# A nanobody against a bacterial ArsC family transcriptional regulator

Target sequence: MSKVQILSYSGCSTCKKALKWLGERGVDVAVRPIVDEPPTAEELARWIPASGLPVRRWLNTSGQSYRALGKARVDAASDAEVARWLTEDGKLVKRPVLVKGSRVLVGFREDDYAALFG

Starting nanobody (VHH) sequence: QVQLQESGGGLVQPGGSLRLSCAASGSISSIYAMGWYRQVPGKERELVATIFSDGITNFADSARGRFTISRGNAKNTVYLQMNNLKPEDTAVYYCWSATVEDLFAYTWGQGTQVTVSS

Backbone model:
């Protein structure tokens, strides 16, 4: 099995760009549907520090789930509350999320992908 | 409850090295991750390095290749060895830890100033 997984959403243009980039390089990835199979609490406990990003940078700020929470509620929440929301609603998670061993990339930046895959 | 005690900050010339230490005490048996964040005034904290209880490490891109993170033999002290320091590494460095009981409720140290200046 591939040790690379990508948490993706089929309606996400950034996810399509990442998948196209990986496909052009022949990278074998396991695609995980982020809405149906959101990150677990145990996964986020490892993945957030591994990403080098604060948990708030993991939020998808352009989606319906974020709008329902509202900026004021998000700003008042603790980091622990935000992390729990990410496990409860995969639509809140910024995508794609690429996991390769101990490395985690959030969103798609071509430079970051090029550095990771080489 | 976990308490963190930091040391090792200071003033260093560009290209120099510093070693930061963080000693954890209290209820340390459930710590699954320790590491370092840094903060420049007016900016959000950014991750520098993490070490997990199983020995896996991760680094921010700005630190990768220049910094190393390690644990002491008793696994309650974490060291950040910072080599080839640059002026942009100037910040307050915070030790942090996380426990399995409160996966996302981090404990923070008081911070130690690192200044890289000629």

All structures and outcomes here were computed, not measured in an experiment. Residues are numbered sequentially along each chain, not by an antibody scheme.

The site centred on a helical stretch of the target from Ala41 to Ala50, where small nonpolar side chains surrounded Arg46. A second helix supplied Ala80 and Ala83, and a strand supplied Arg103. The nanobody met this surface with its framework and its three binding loops, CDR1, CDR2 and CDR3.

Each design was made from, and compared with, the best one so far, called the working design. All mutations were in the binder.

## The loops facing the target helices

The first design changed Phe104 to Met in CDR3, and predicted affinity was much lower. The phenylalanine ring had rested against target Ala41, Leu44, Ala45, Ala80 and Ala83, spanning both helices. With methionine, the binder could not be placed reliably on the target. Methionine is also hydrophobic, so the loss may reflect the exchange of a rigid, flat ring for a flexible chain. The starting sequence remained the working design.

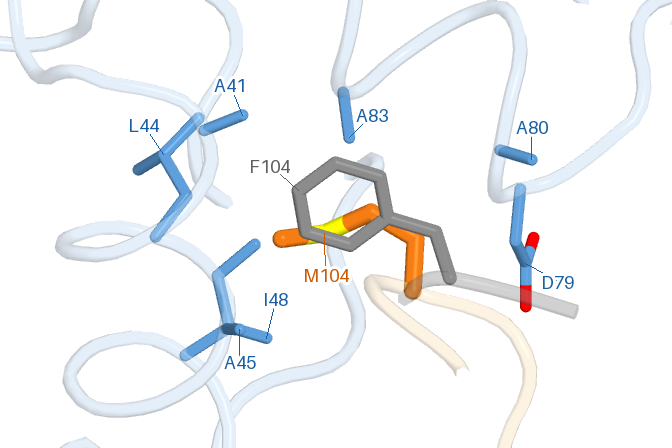
Phe104 to Met, with the old side chain gray, the new one orange, and target residues including Leu44, Ala45 and Ala83 blue. Only one of the repeated predictions is pictured each time, with dashes for its possible hydrogen bonds; the discussion ignores those that don't recur across predictions.

Changing Asp54 to Asn in CDR2 sent computed binding sharply down. Aspartate had formed a salt bridge with target Arg46, whereas the mutant had no dependable binding position and was dropped. Asparagine has nearly the same shape but is neutral, which points to the negative charge as the missing ingredient.

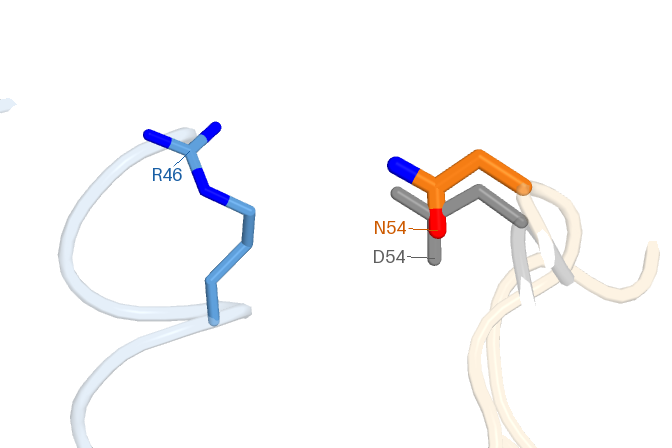
Asp54 to Asn beside target Arg46.

The next design combined Phe104 to Tyr with Tyr106 to Ile, both in CDR3, and predicted affinity decreased greatly. Tyr106 had only grazed target Ile48 and Pro49, and the new contacts were too uncertain to read. A hydroxyl at position 104 may have been costly to bury in the nonpolar patch, but either mutation could have been responsible. Neither was kept.

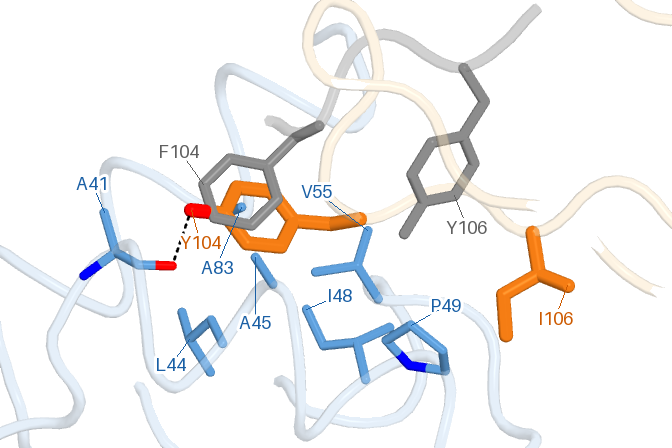
Phe104 to Tyr and Tyr106 to Ile near target Leu44, Ala45, Ile48 and Pro49.

Asn58 to His in CDR2, together with Phe104 to Leu, was expected to hurt badly. Asn58 had lain against target Ala50 and hydrogen-bonded to its backbone. The bulkier histidine might have disturbed that bond, while leucine removed the ring between the helices. No trustworthy arrangement emerged, and the pair was set aside.

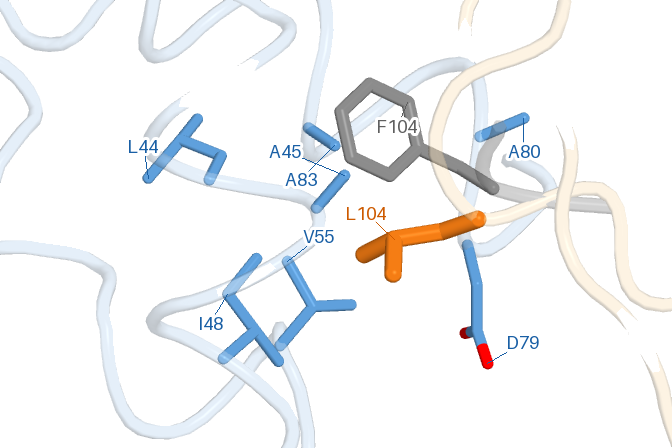
Phe104 to Leu among target Leu44, Ala45, Ala80 and Ala83.

With Tyr32 to Leu in CDR1, predicted affinity was far lower. Tyrosine had leaned on target Ala45, and without it the binder's position became uncertain. A shorter, branched side chain may have covered this part of the helix less well than a ring. The working design kept its tyrosine.

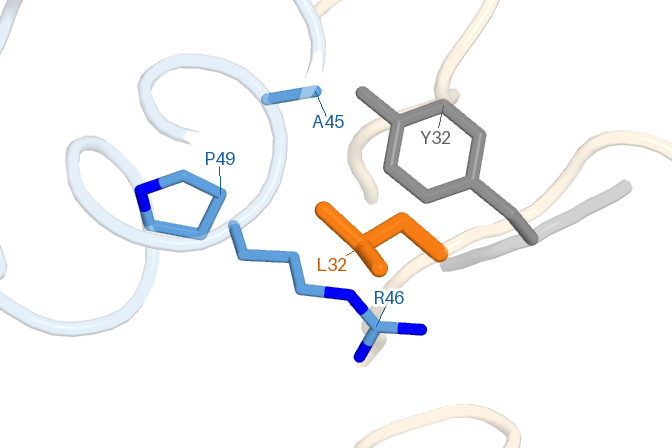
Tyr32 to Leu facing target Ala45, Arg46 and Pro49.

Two CDR2 mutations, Phe52 to Trp and Ile56 to His, made computed binding go down steeply. Phe52 had pressed against target Arg46 and Pro49, while Ile56 had just brushed target Ser102. The larger ring may have crowded the helix, but the mutant complex was poorly defined and histidine's share was unknown. Both were discarded.

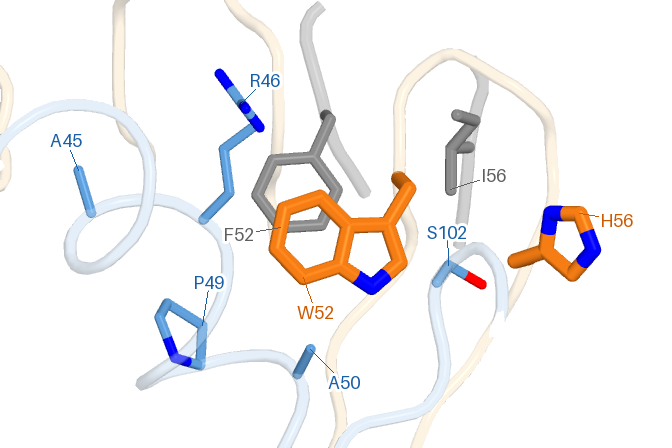
Phe52 to Trp and Ile56 to His near target Arg46, Pro49 and Ser102.

Phe104 to Leu was then tried alone, and predicted affinity decreased sharply. The ring's contacts across the helices gave way to an unreliable placement, and the design was dropped. Leucine alone was therefore enough for a large loss, so its earlier pairing said little about histidine at position 58.

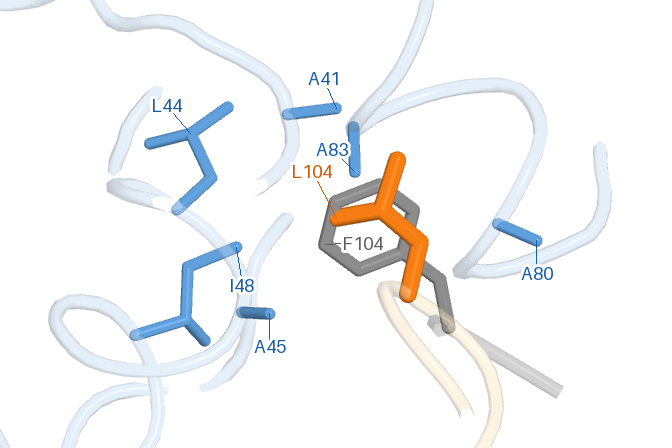
Phe104 to Leu with target Ala41, Leu44, Ala45, Ala80 and Ala83.

Changing Phe104 to Trp gave a much lower predicted affinity. The binder no longer settled convincingly on the alanine-rich patch, although tryptophan is both aromatic and largely hydrophobic. Taken with methionine and leucine, this suggested a space suited to phenylalanine's particular size and shape. Phe104 stayed.

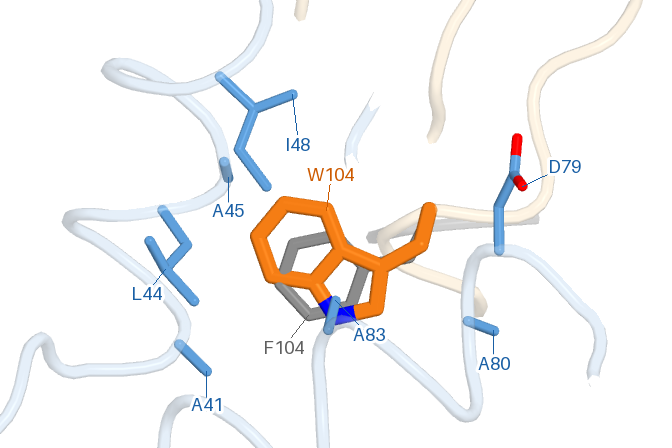
Phe104 to Trp with target Ala41, Leu44, Ala45, Ala80 and Ala83.

## Around target Pro49 and Arg46

A design carrying Thr50 to Gly in CDR2 and Tyr106 to Ile was expected to hurt greatly. Binder Thr50 had sat against target Pro49, which Tyr106 also touched lightly. Glycine removes the side chain and loosens the backbone, a plausible cost, but the uncertain mutant structure could not distinguish that from an effect of isoleucine. Neither mutation was carried forward.

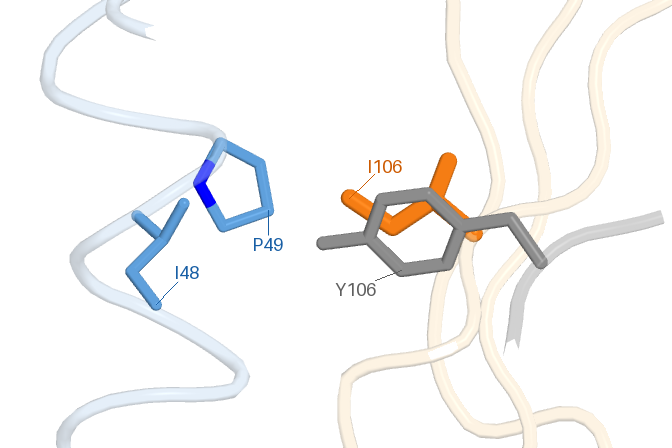
Tyr106 to Ile beside target Ile48 and Pro49.

When Phe52 to Ile was paired with Asp54 to Tyr, computed binding went far down. The pair removed both the ring lying against target Arg46 and the charge that complemented it, leaving no credible binding position. The lost charge could have sufficed, judging by asparagine at position 54, so isoleucine's effect remained unknown. The design was rejected.

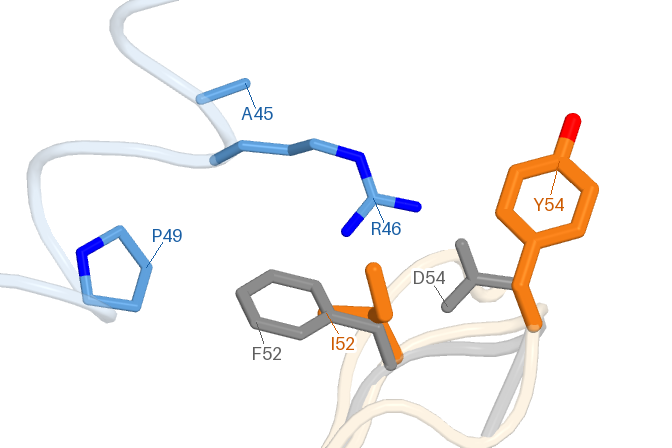
Phe52 to Ile and Asp54 to Tyr, overlaid on the earlier design's pose, with target Ala45, Arg46 and Pro49.

After Asp54 to Gln, predicted affinity was much lower. Glutamine can form hydrogen bonds and reaches farther than aspartate, but it cannot make a salt bridge with target Arg46. The complex again became ill-defined, consistent with a need for charge, and Asp54 was retained.

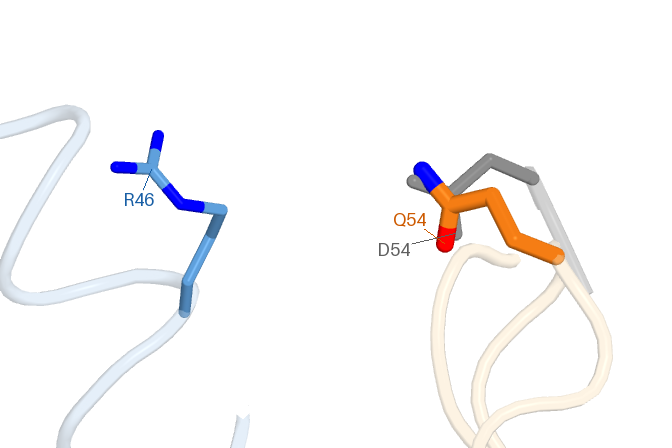
Asp54 to Gln beside target Arg46.

## Along the helix at target Ala45, and nearby loops

Shortening Leu103 to Val in CDR3 decreased predicted affinity, though less severely than the preceding mutations. Leucine had covered target Ala41 and Ala45, and with valine the binder's placement was doubtful. Alanines project little from a helix, so valine may have lacked the reach. Leucine stayed.

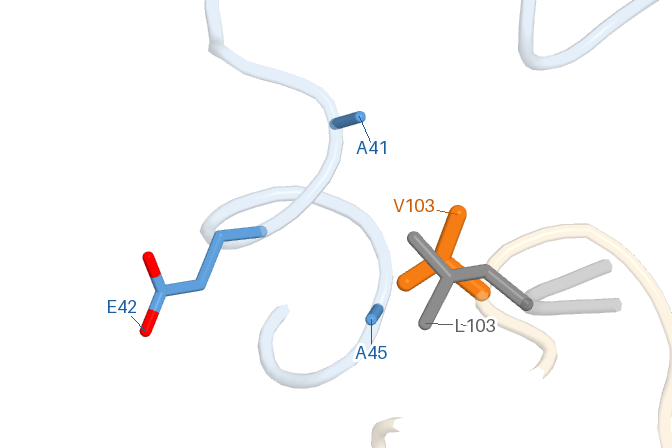
Leu103 to Val facing target Ala41, Glu42 and Ala45.

Ile28 to Thr in CDR1 left computed binding about the same. Neither side chain made lasting contact with the target, which probably explains why the added polarity mattered little. The mutation was not adopted, and the working design was still the starting sequence.

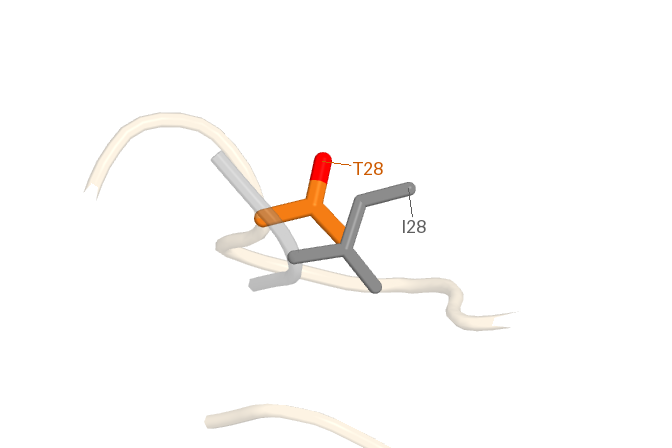
Ile28 to Thr, with no target residue near enough to be drawn.

Combining Tyr32 to Trp with Phe52 to Tyr increased predicted affinity, and this became the working design. Where Tyr32 had touched target Ala45, the broader tryptophan also reached Glu42 and Arg46, perhaps by lying along the nonpolar stems of those charged side chains. Tyr52 kept the contact with target Arg46 but gave up Pro49.

Elsewhere, binder Phe104 gained target Thr87, binder Leu47 lost target Gly52, and binder Trp96 lost target Pro49. Binder Asp61 also no longer sat near the like charge of target Asp112. Wider coverage of the helix was a plausible explanation, but neither mutation was tested alone, so the credit belonged to the pair.

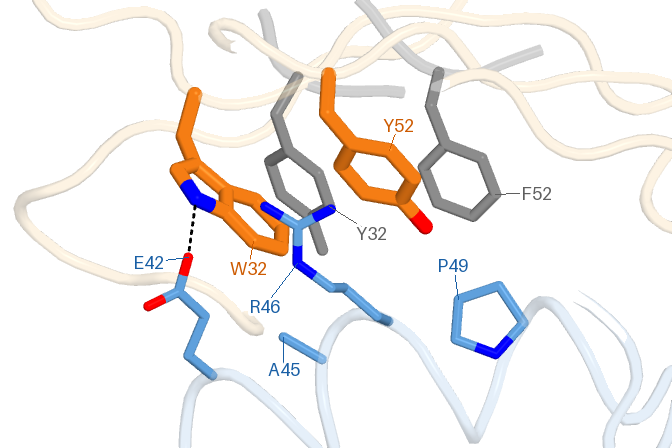
Tyr32 to Trp and Phe52 to Tyr with target Glu42, Ala45, Arg46 and Pro49.

With Ala98 to Arg in CDR3, computed binding went up. Alanine had made no persistent contact, whereas arginine hydrogen-bonded to the backbone of target Ala45. Its length probably let it reach a carbonyl oxygen, a polar partner that even a nonpolar residue offers. Arg98 joined Trp32 and Tyr52 in the working design.

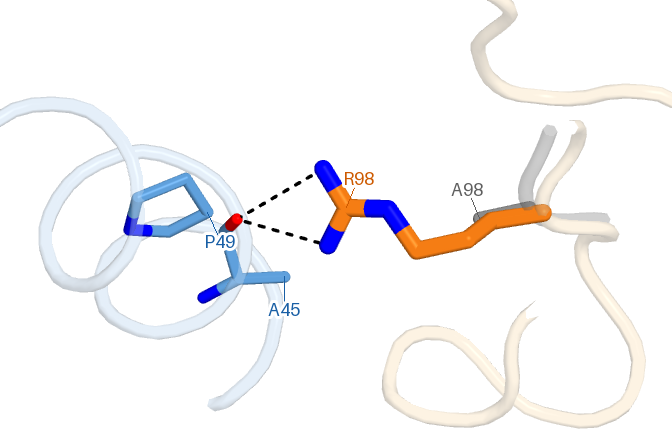
Ala98 to Arg near target Ala45 and Pro49.

The next design changed Arg98 to Ala and Asp102 to Gly in CDR3, and predicted affinity was far lower. In the working design, Arg98 had bonded to target Ala45 and binder Asp102 had formed a salt bridge with target Arg84. The binder now sat differently, with Ala98 only skimming target Ala45 and Gly102 scarcely meeting target Asp79. The loss exceeded the earlier gain from Arg98, suggesting that the missing salt bridge or glycine's flexibility also mattered. Both mutations were discarded.

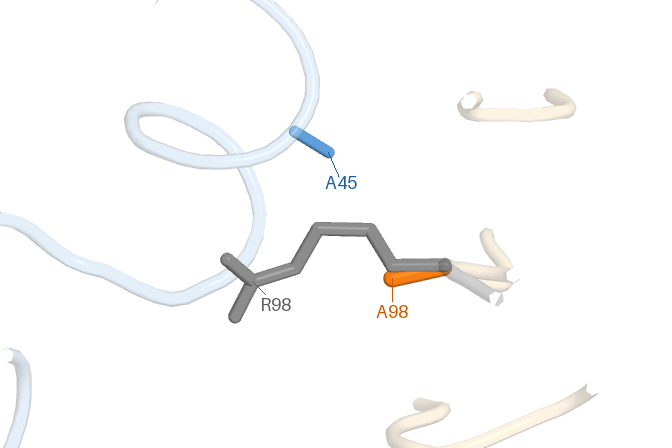
Arg98 to Ala beside target Ala45, with the old binder overlaid on the new pose.

## The CDR2 side of the interface

Predicted affinity was higher with Asn58 to Trp. By this stage, Asn58 had been touching target Ser102 and hydrogen-bonding to its backbone, in place of its original partner, Ala50. Tryptophan preserved those interactions and also lay against Ala50, while binder Arg64 gained a hydrogen bond to Ser102. The indole probably suited this spot because it combines a hydrogen-bond donor with a broad nonpolar face. Trp58 entered the working design.

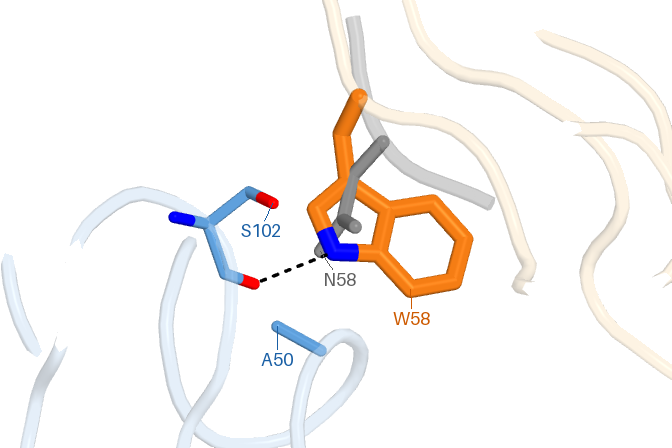
Asn58 to Trp with target Ala50 and Ser102.

Changing Asp54 to Trp made computed binding go down sharply. The salt bridge to target Arg46 was no longer possible, and the binder had no well-defined position. Aromatic bulk apparently replaced the charge no better than the neutral amides had, and the mutation was dropped.

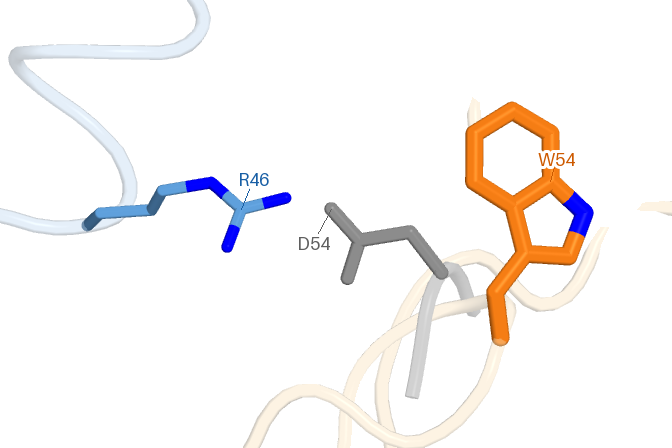
Asp54 to Trp, overlaid on the earlier design's pose, beside target Arg46.

## The interface as a whole

The best design carried Tyr32 to Trp, Phe52 to Tyr, Asn58 to Trp and Ala98 to Arg, and its predicted affinity was far higher than that of the start.

Final sequence: QVQLQESGGGLVQPGGSLRLSCAASGSISSIWAMGWYRQVPGKERELVATIYSDGITWFADSARGRFTISRGNAKNTVYLQMNNLKPEDTAVYYCWSRTVEDLFAYTWGQGTQVTVSS

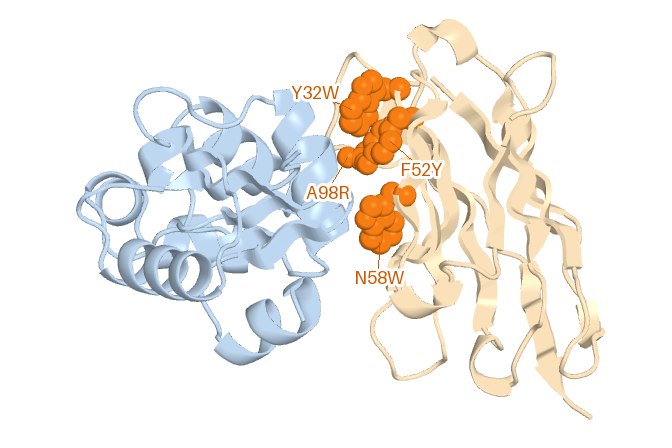
The final complex, with the target pale blue, the binder pale orange and the side chains that differ from the start as orange spheres.

On the target's alanine-rich helices, the predictions favored closely fitting hydrophobic side chains: phenylalanine at binder position 104 and leucine at 103. Around target Arg46, they favored a negative charge at 54, accompanied by the aromatic pair Trp32 and Tyr52. They also favored long or broad hydrogen-bond donors that reached the target's backbone, with Arg98 at target Ala45 and Trp58 at target Ser102. Salt bridges from binder Asp102 to target Arg84 and from binder Asp61 to target Arg103 added to the modelled interface, as did binder Leu47 against target Pro49, though none of these was mutated alone.

The predictions argued against neutralizing Asp54, reshaping Phe104, shortening Leu103, putting leucine at 32, or removing Arg98 and Asp102 together. What they favored was keeping the central ring and salt bridge intact while extending contact around them.